Designing a minibinder against a Sphingomonas lipoyl-binding domain-containing protein

The target is a lipoyl-binding domain-containing protein from Sphingomonas, or possibly one domain of it. The site spans a helix, strands and loops, and mixes nonpolar side chains with charged and polar ones.

Target sequence: MVAAVTAIAAGETSDEVLRNIRVVDAATGEEIIRVISADAVAGTVTRFVVEDGNLVREGNAFATVTEERAIRIEWIVPPEASVEAEPPVASDPAAQGEDHA

Starting binder, 94 residues: MSELEKERIKKALEKLRKLFKEMKKSGLPYGVFQVNKAMKNFLRVQAEILKVPEKYRKEFMDLLMEIMNAIIAKQDAEEALKLVDELEKKVESN

Folding the sequences together gives this model.
């Protein structure tokens, strides 16, 4: 049973959830990077500020920005699902056991 | 600095190094999990730095900030790992 994830927050959302979701732009479907927190109901995302390829320092912390943006939080398809979708190995036409058994 | 203070910072840096090695293996782009784990470990190292005598704090904090810039902004795990090594050496030498 997999519940929809509508928000994530640094320090509150479990590692299990964070490991298995991604935050995407609702209009484009592209993954949004450097995300700290997101709320699909409120339509907000908080990200690190980057200027000239660098984080922006604010004392002993880094500047962040909260953007009003339509986003979705999606479950990532796990590798085990890909393995299960792999077709079963059919009987080998050069059946070693039948030819020599 | 006391041996206890050094050991606490080094243990926190070891967690950060381990995370960066895993991120290097998983490849780009770094997802929200990796960003959140990097932030948790940054805060852990920062907390240990703030416990040491004031005269060491600026240098250690500046290097920690550069480590985070390398991993989050540049997304360069190799540079980040080298900077972790540099910070560890500075901690050892004080």
């Amino acid at each position: 049973m997999v519940a929809a994830v509508t928000a994530i927050a640094a320090g509150e959302t479990s590692d299990e959830v964070l490991r298995n979701i991604r935050v995407v732009d609702a209009a484009t479907g592209e993954e949004i990077i450097r995300v700290i927190s997101a709320d699909a109901v409120a339509g907000t995302v908080t990200r690190f500020v980057v200027e000239d390829g660098n984080l922006v320092r604010e004392g002993n912390a880094f500047a962040t920005v909260t953007e009003e943006r339509a986003i979705r939080i999606e479950w990532i398809v796990p590798p085990e699902a890909s393995v299960e979708a792999e077709p079963p190995v059919a009987s080998d036409p050069a059946a070693q056991g039948e030819d020599h058994a | 600095m006391s041996e206890l203070e050094k050991e606490r910072i080094k243990k926190a840096l070891e967690k950060l190094r381990k995370l960066f090695k895993e991120m290097k293996k998983s490849g780009l782009p770094y997802g929200v999990f990796q960003v959140n784990k990097a932030m948790k470990n940054f805060l852990r190292v920062q907390a240990e730095i703030l416990k040491v005598p004031e005269k060491y704090r600026k240098e250690f904090m500046d290097l920690l900030m550069e480590i985070m810039n390398a991993i989050i902004a540049k997304q360069d795990a190799e540079e980040a790992l080298k900077l972790v090594d540099e910070l560890e050496k500075k901690v050892e030498s004080n």

All structures and outcomes here come from computation, not from measurements of binding. Every edit is to the binder, and each mutant is made from the running best, initially the starting design, and compared with it.

What happens with leucine in place of Phe42, which rests on target Phe62, and isoleucine in place of Met65, which lies across target Arg57, Asn60, Ala61 and Phe62? Predicted binding is essentially unchanged, and neither edit is kept. Leu42 has no lasting contact and Ile65 only grazes target Arg57. New contacts, such as binder Met39 with target Phe62, may compensate.

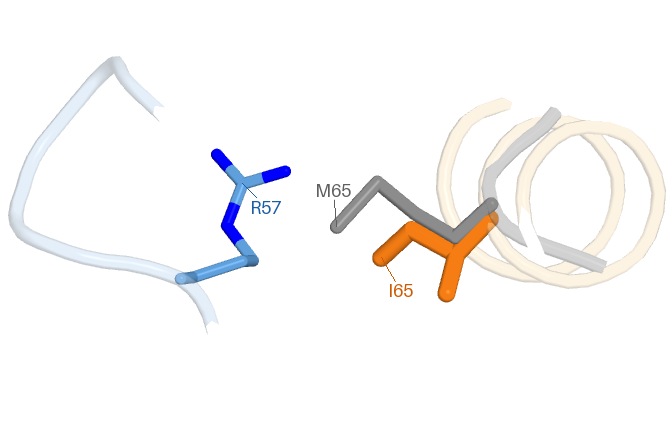
Isoleucine (orange) in place of Met65 (gray) near target Arg57 (blue), with the old binder laid onto the new pose. These views use one predicted model apiece and draw its polar contacts as dashes; the text follows the consensus of the predictions, so the two can differ.

Binder Asp62 forms a salt bridge with target Arg57, and binder Ile72 sits against target Arg34, Phe48 and Leu55. How does a mutant with asparagine in place of Asp62 and valine in place of Ile72 fare? It ranks about level, so the running best stands. Val72 keeps the same partners, while neutral Asn62 loses the salt bridge, suggesting that this charge pair is dispensable.

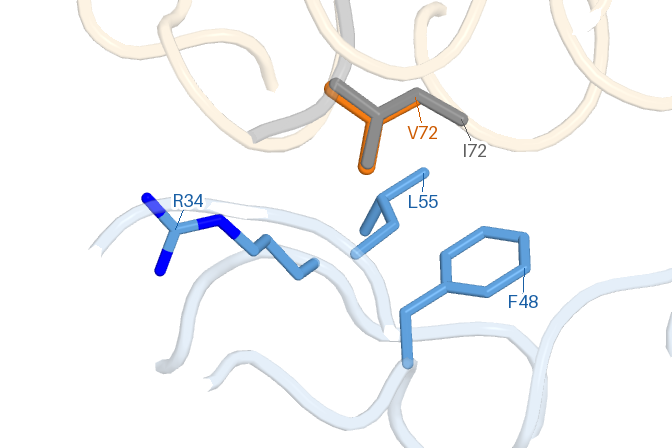
Valine in place of Ile72, with target Arg34, Phe48 and Leu55.

What follows from histidine in place of Pro29, a loop residue skimming target Glu31 and Ile33, and lysine in place of Ala73, which meets target Arg34, Asn54 and Leu55? Predicted affinity falls sharply, and the binder cannot be placed reliably. A long lysine may not fit where alanine does, but either edit could be responsible.

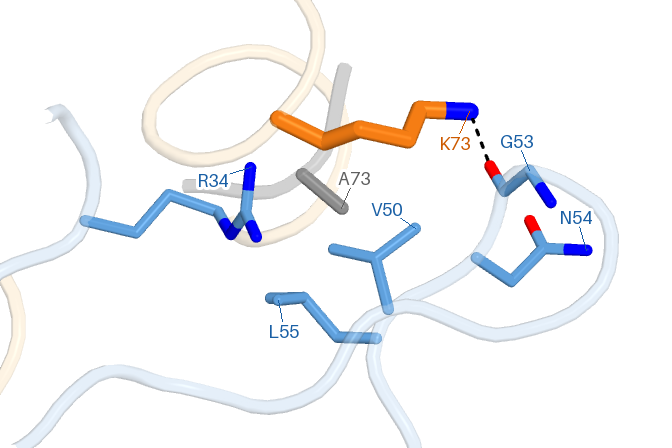
Lysine in place of Ala73, with target Arg34, Val50, Asn54 and Leu55.

What does valine in place of Ile72 do alone, where the binder's third helix meets target Arg34, Phe48 and Leu55? Predicted binding is about the same, and the edit is not kept. Valine retains all these neighbors and the backbone hydrogen bond with target Arg34, so a slightly smaller branched side chain seems sufficient.

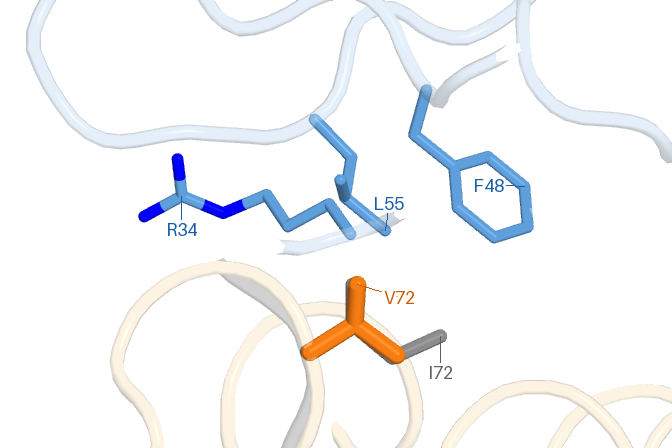
Valine in place of Ile72, beside target Arg34, Phe48 and Leu55.

Val32, in the binder's second helix, nestles among target Ile8, Leu18, Ile21 and Val35. What about histidine in place of Val32? The mutant ranks lower. Histidine keeps those contacts, reaches target Arg22 and hydrogen-bonds to the backbone of target Leu18 and Ile21. Burying a larger, polar ring probably costs more than those bonds repay.

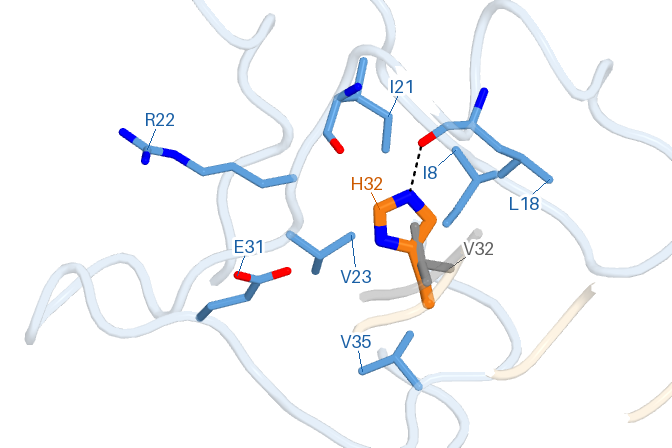
Histidine in place of Val32, with target Ile8, Leu18, Ile21, Arg22 and Val35.

How does methionine in place of Phe42, the second-helix ring touching target Phe62, compare? Predicted affinity holds roughly steady, and the running best stays. Methionine finds no consistent partner, which suggests that the ring's contact contributes little.

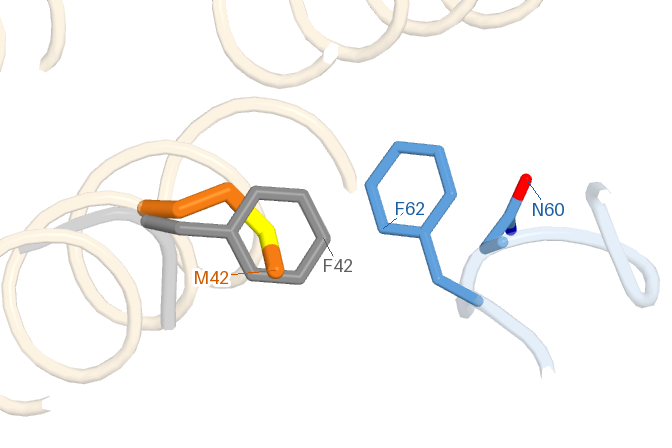
Methionine in place of Phe42, with target Asn60 and Phe62.

In the second helix, what comes of valine in place of Phe33, which covers target Asp15, Leu18 and Arg19, and isoleucine in place of binder Val35, which touches target Phe48? Predicted binding is reduced. Both positions keep their partners, but binder Lys37 loses its salt bridge with target Asp15 and sits near the like-charged target Arg19. Valine may cover the target helix less well, though neither edit is tested alone.

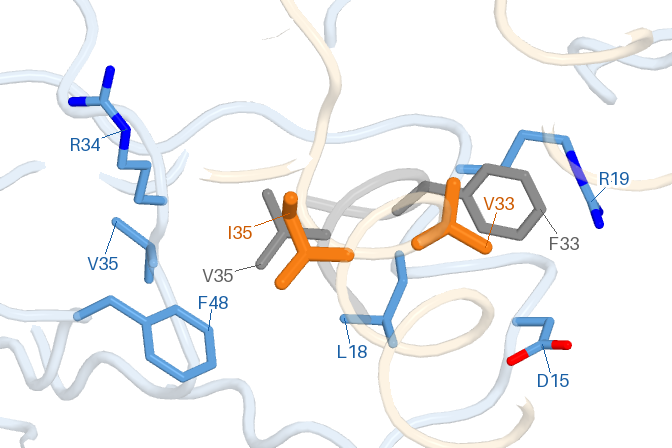
Valine in place of Phe33 and isoleucine in place of binder Val35, with target Asp15, Leu18, Arg19 and Phe48.

Asn69, in the binder's third helix, hydrogen-bonds to target Asn54 and the backbone of target Leu55. What is the effect of histidine in place of Asn69? Predicted affinity falls. Histidine touches both residues but keeps only the backbone bond. Its bulk may shift the helix, since binder Met61 also loses contact with target Asn60.

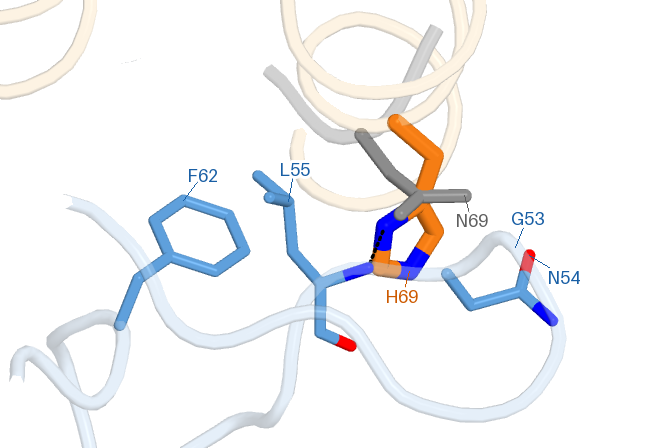
Histidine in place of Asn69, with target Gly53, Asn54, Leu55 and Phe62.

And what of aspartate in place of Asn69, the same partner of target Asn54 and Leu55? Predicted affinity rises, and this mutant becomes the running best. Aspartate loses the hydrogen bond to target Asn54, keeps the one to target Leu55 and gains a salt bridge with target Arg57. Adding negative charge near an arginine without adding bulk plausibly helps, as may a new contact between binder Ala73 and target Val50.

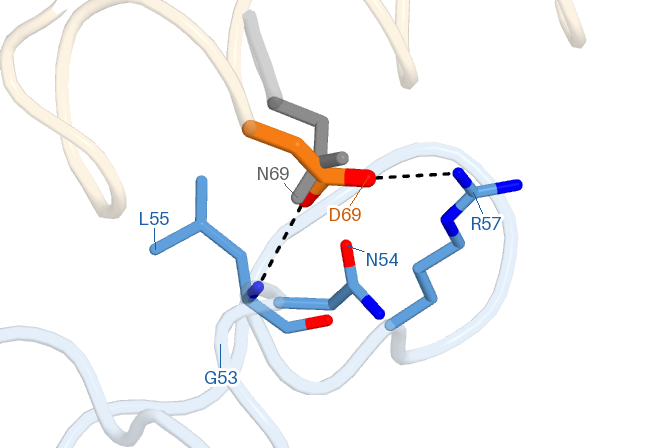
Aspartate in place of Asn69, with target Gly53, Asn54, Leu55 and Arg57.

What results from leucine in place of Val32, now against target Ile8, Leu18 and Val35, and tyrosine in place of Ile72, against target Arg34, Phe48 and Leu55? The mutant ranks far lower. Leucine reaches target Ile21 and tyrosine adds hydrogen bonds to the target backbone, but binder Val35 and Met39 lose contact with target Phe48 and Phe62, respectively. One or both larger side chains may prop the surfaces apart.

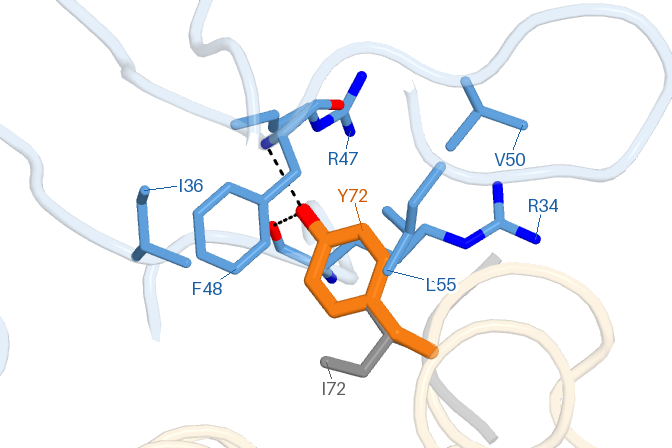
Tyrosine in place of Ile72, with target Arg34, Phe48, Val50 and Leu55.

How does threonine in place of Val32 fare among target Ile8, Leu18 and Val35? Predicted binding is reduced. Threonine touches target Ile8, Leu18 and Ile36 and hydrogen-bonds to the backbone of target Val35. Since it is close to valine in shape, the likely cost is a hydroxyl in oily surroundings.

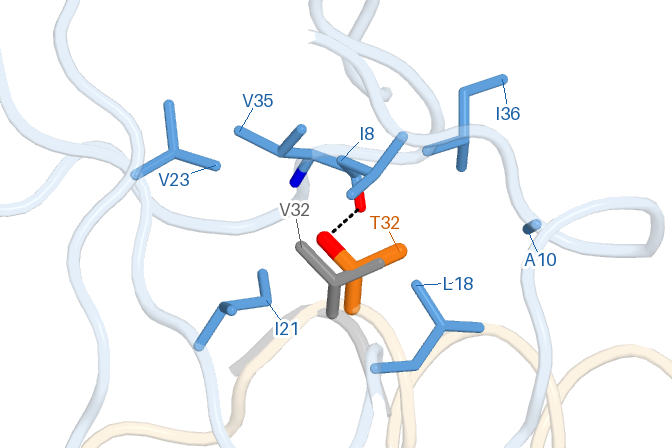
Threonine in place of Val32, with target Ile8, Leu18, Val35 and Ile36.

What happens with valine in place of Tyr30, a loop residue without a regular target partner? Predicted affinity falls. Valine only brushes target Ile33 and Arg34, and contacts elsewhere are both gained and lost, leaving no clear explanation.

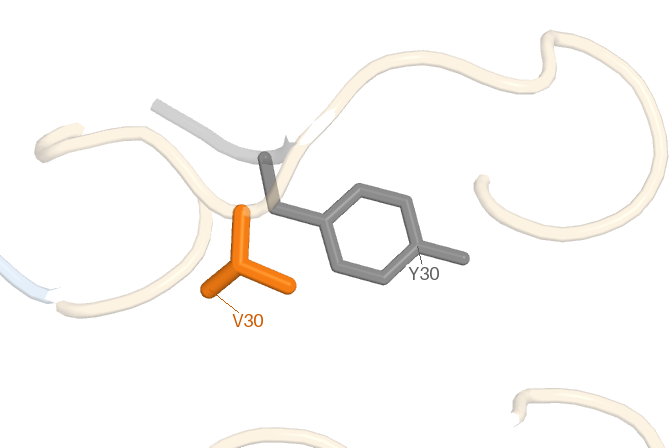
Valine in place of Tyr30, with no target residue close enough to draw.

Next door, binder Pro29 now leans on target Glu31. What does isoleucine in place of Pro29 do? This mutant ranks lower. Isoleucine makes no lasting contact, and binder Val32 parts from target Leu18. Proline's rigid ring may help position the start of the second helix.

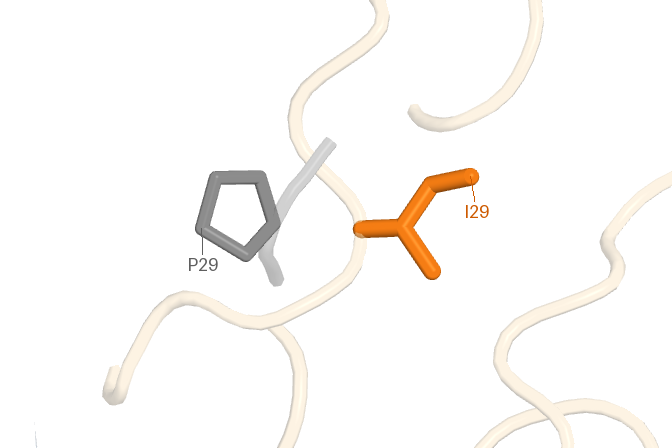
Isoleucine in place of Pro29, with the old binder laid onto the new pose and no target residue near enough to draw.

What about histidine in place of Phe33, over target Asp15, Leu18 and Arg19, with tyrosine in place of Asp69, which engages target Asn54, Leu55 and Arg57? Predicted binding is greatly reduced. Histidine keeps the same neighbors, while tyrosine lies against target Val50, Gly53 and Asn54 without aspartate's hydrogen bond or salt bridge. Those losses may matter, but so may the more polar ring at binder position 33.

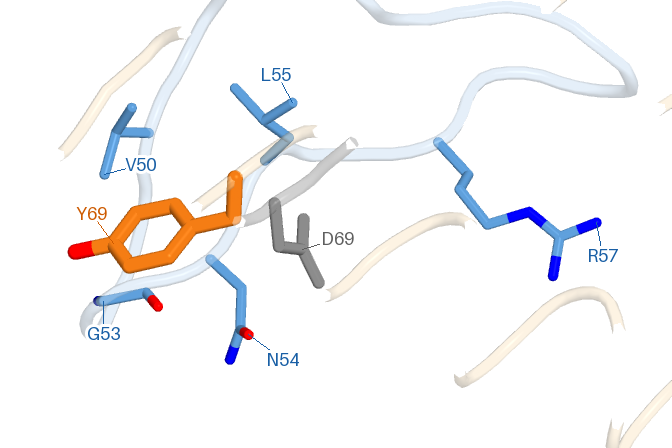
Tyrosine in place of Asp69, with target Val50, Gly53, Asn54, Leu55 and Arg57.

Glu59, in the binder's third helix, has no sustained target contact. What follows from lysine in place of Glu59? Predicted binding is practically unchanged, and the edit is not kept. Lysine also finds no partner. The salt bridge between binder Asp69 and target Arg57 disappears, so that bridge alone may not explain aspartate's advantage.

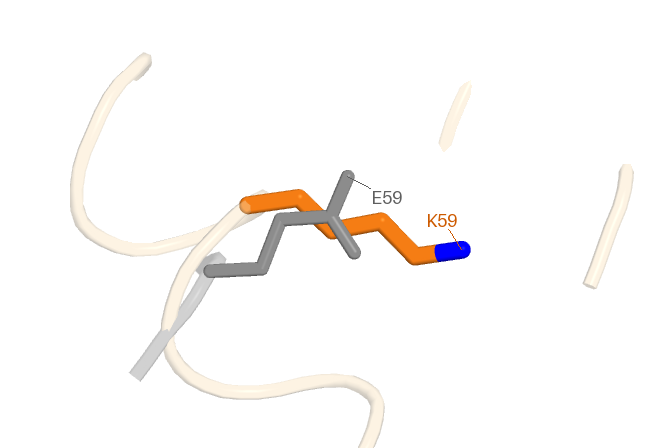
Lysine in place of Glu59, with no target residue close enough to draw.

How does the binder respond to aspartate in place of Phe33, which contacts target Asp15, Leu18 and Arg19, and tyrosine in place of Gln75, a loop residue touching target Ile33? Predicted affinity falls. Tyrosine adds contact with target Arg34, but aspartate no longer touches target Asp15. Charge repulsion and lost nonpolar surface are plausible causes, though the edits cannot be separated.

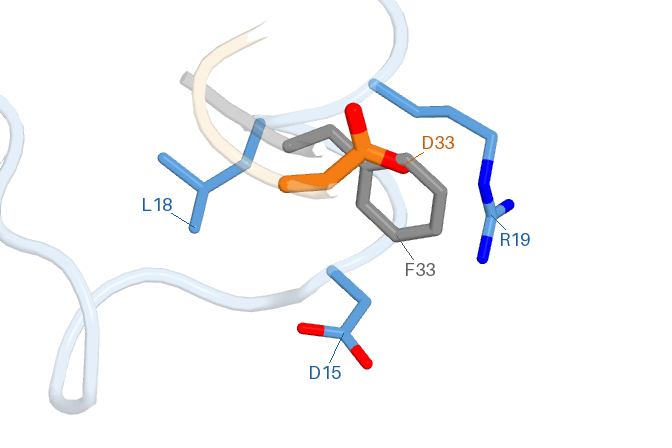
Aspartate in place of Phe33, with target Asp15, Leu18 and Arg19.

What is the result of tryptophan in place of Val32, the neighbor of target Ile8, Leu18 and Val35? The mutant ranks much lower, and no dependable bound arrangement emerges. Although largely nonpolar, tryptophan is probably too big for this pocket.

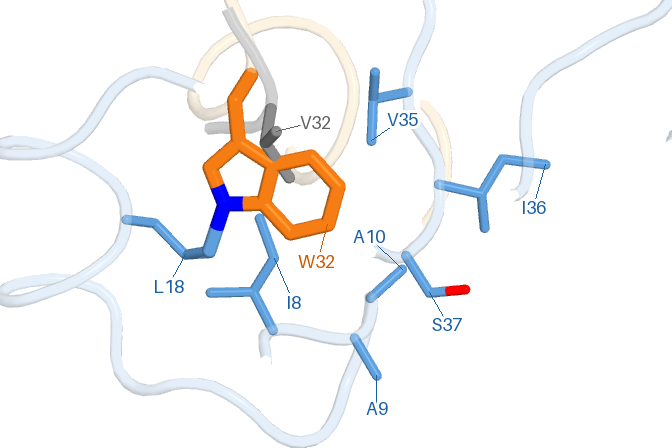
Tryptophan in place of Val32, with target Ile8, Ala10, Leu18, Val35 and Ile36.

Binder Phe33 covers target Asp15, Leu18 and Arg19, while binder Asp69 meets target Asn54, Leu55 and Arg57. What comes of glutamate in place of Phe33 and isoleucine in place of Asp69? Predicted affinity falls steeply, and the binder's placement becomes uncertain. An acid near target Asp15, the loss of a hydrogen-bonding side chain at binder position 69, or both could be responsible.

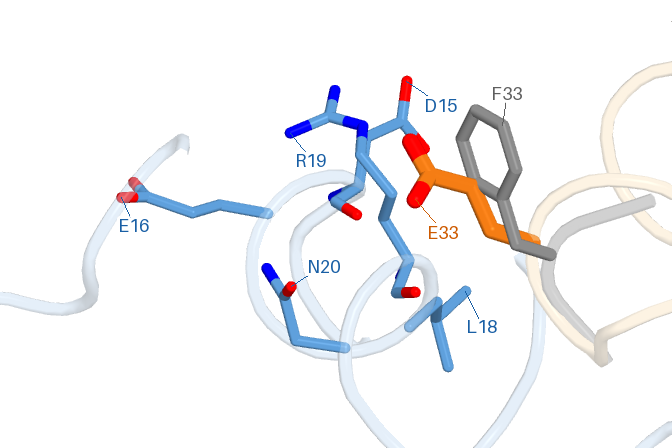
Glutamate in place of Phe33, laid onto the earlier design's pose, with target Asp15, Glu16, Leu18 and Arg19.

Neither Gly27, in a binder loop, nor Gln34, in its second helix, touches the target consistently. What happens with proline in place of Gly27 and tyrosine in place of Gln34? Predicted binding is improved, and both edits join the running best. Proline makes no steady contact and tyrosine only grazes target Arg19, but binder Glu22 gains a salt bridge with that arginine and binder Pro29 settles on target Ile33. A stiffer loop, the new ring or both may seat this region better.

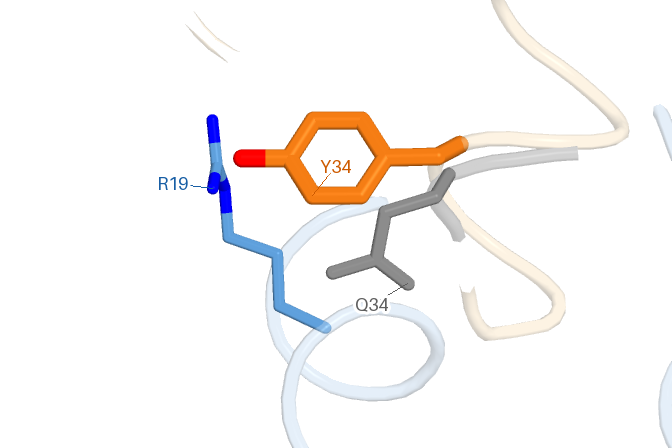
Tyrosine in place of Gln34, with target Arg19.

This last mutant is the overall best and ranks far higher than the starting design. It carries proline in place of Gly27, tyrosine in place of Gln34 and aspartate in place of Asn69.

Final sequence: MSELEKERIKKALEKLRKLFKEMKKSPLPYGVFYVNKAMKNFLRVQAEILKVPEKYRKEFMDLLMEIMDAIIAKQDAEEALKLVDELEKKVESN

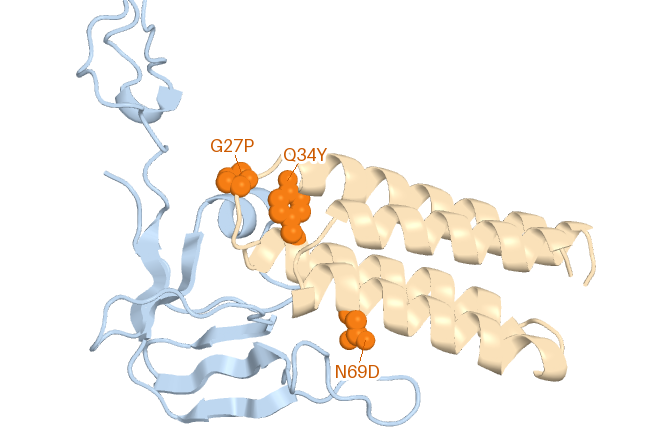
The whole final complex, with the target pale blue, the binder pale orange and the side chains that differ from the start as orange spheres.

The predictions favor a binder whose second and third helices carry the interface with closely fitted side chains. Binder position 32 is best served by a small nonpolar valine among target Ile8, Leu18, Ile21 and Val35. Phenylalanine appears to suit position 33, over the target helix, although it is never edited alone. Position 69 favors a short, acidic aspartate that hydrogen-bonds to the backbone of target Leu55. Isoleucine or valine fits position 72, with alanine retained beside it, while binder methionines cover target Phe48 and Phe62. At the edge, the predictions favor binder Pro29 and Tyr30, along with Pro27 and Tyr34 as a pair.

Binder positions 42, 59, 62 and 65 tolerate the edits tried. The predictions argue against polar or bulky residues at 32 and histidine at 69. Less certainly, because the edits come in pairs, they also disfavor small or polar residues at 33, tyrosine or isoleucine at 69, and larger side chains at 72 and 73.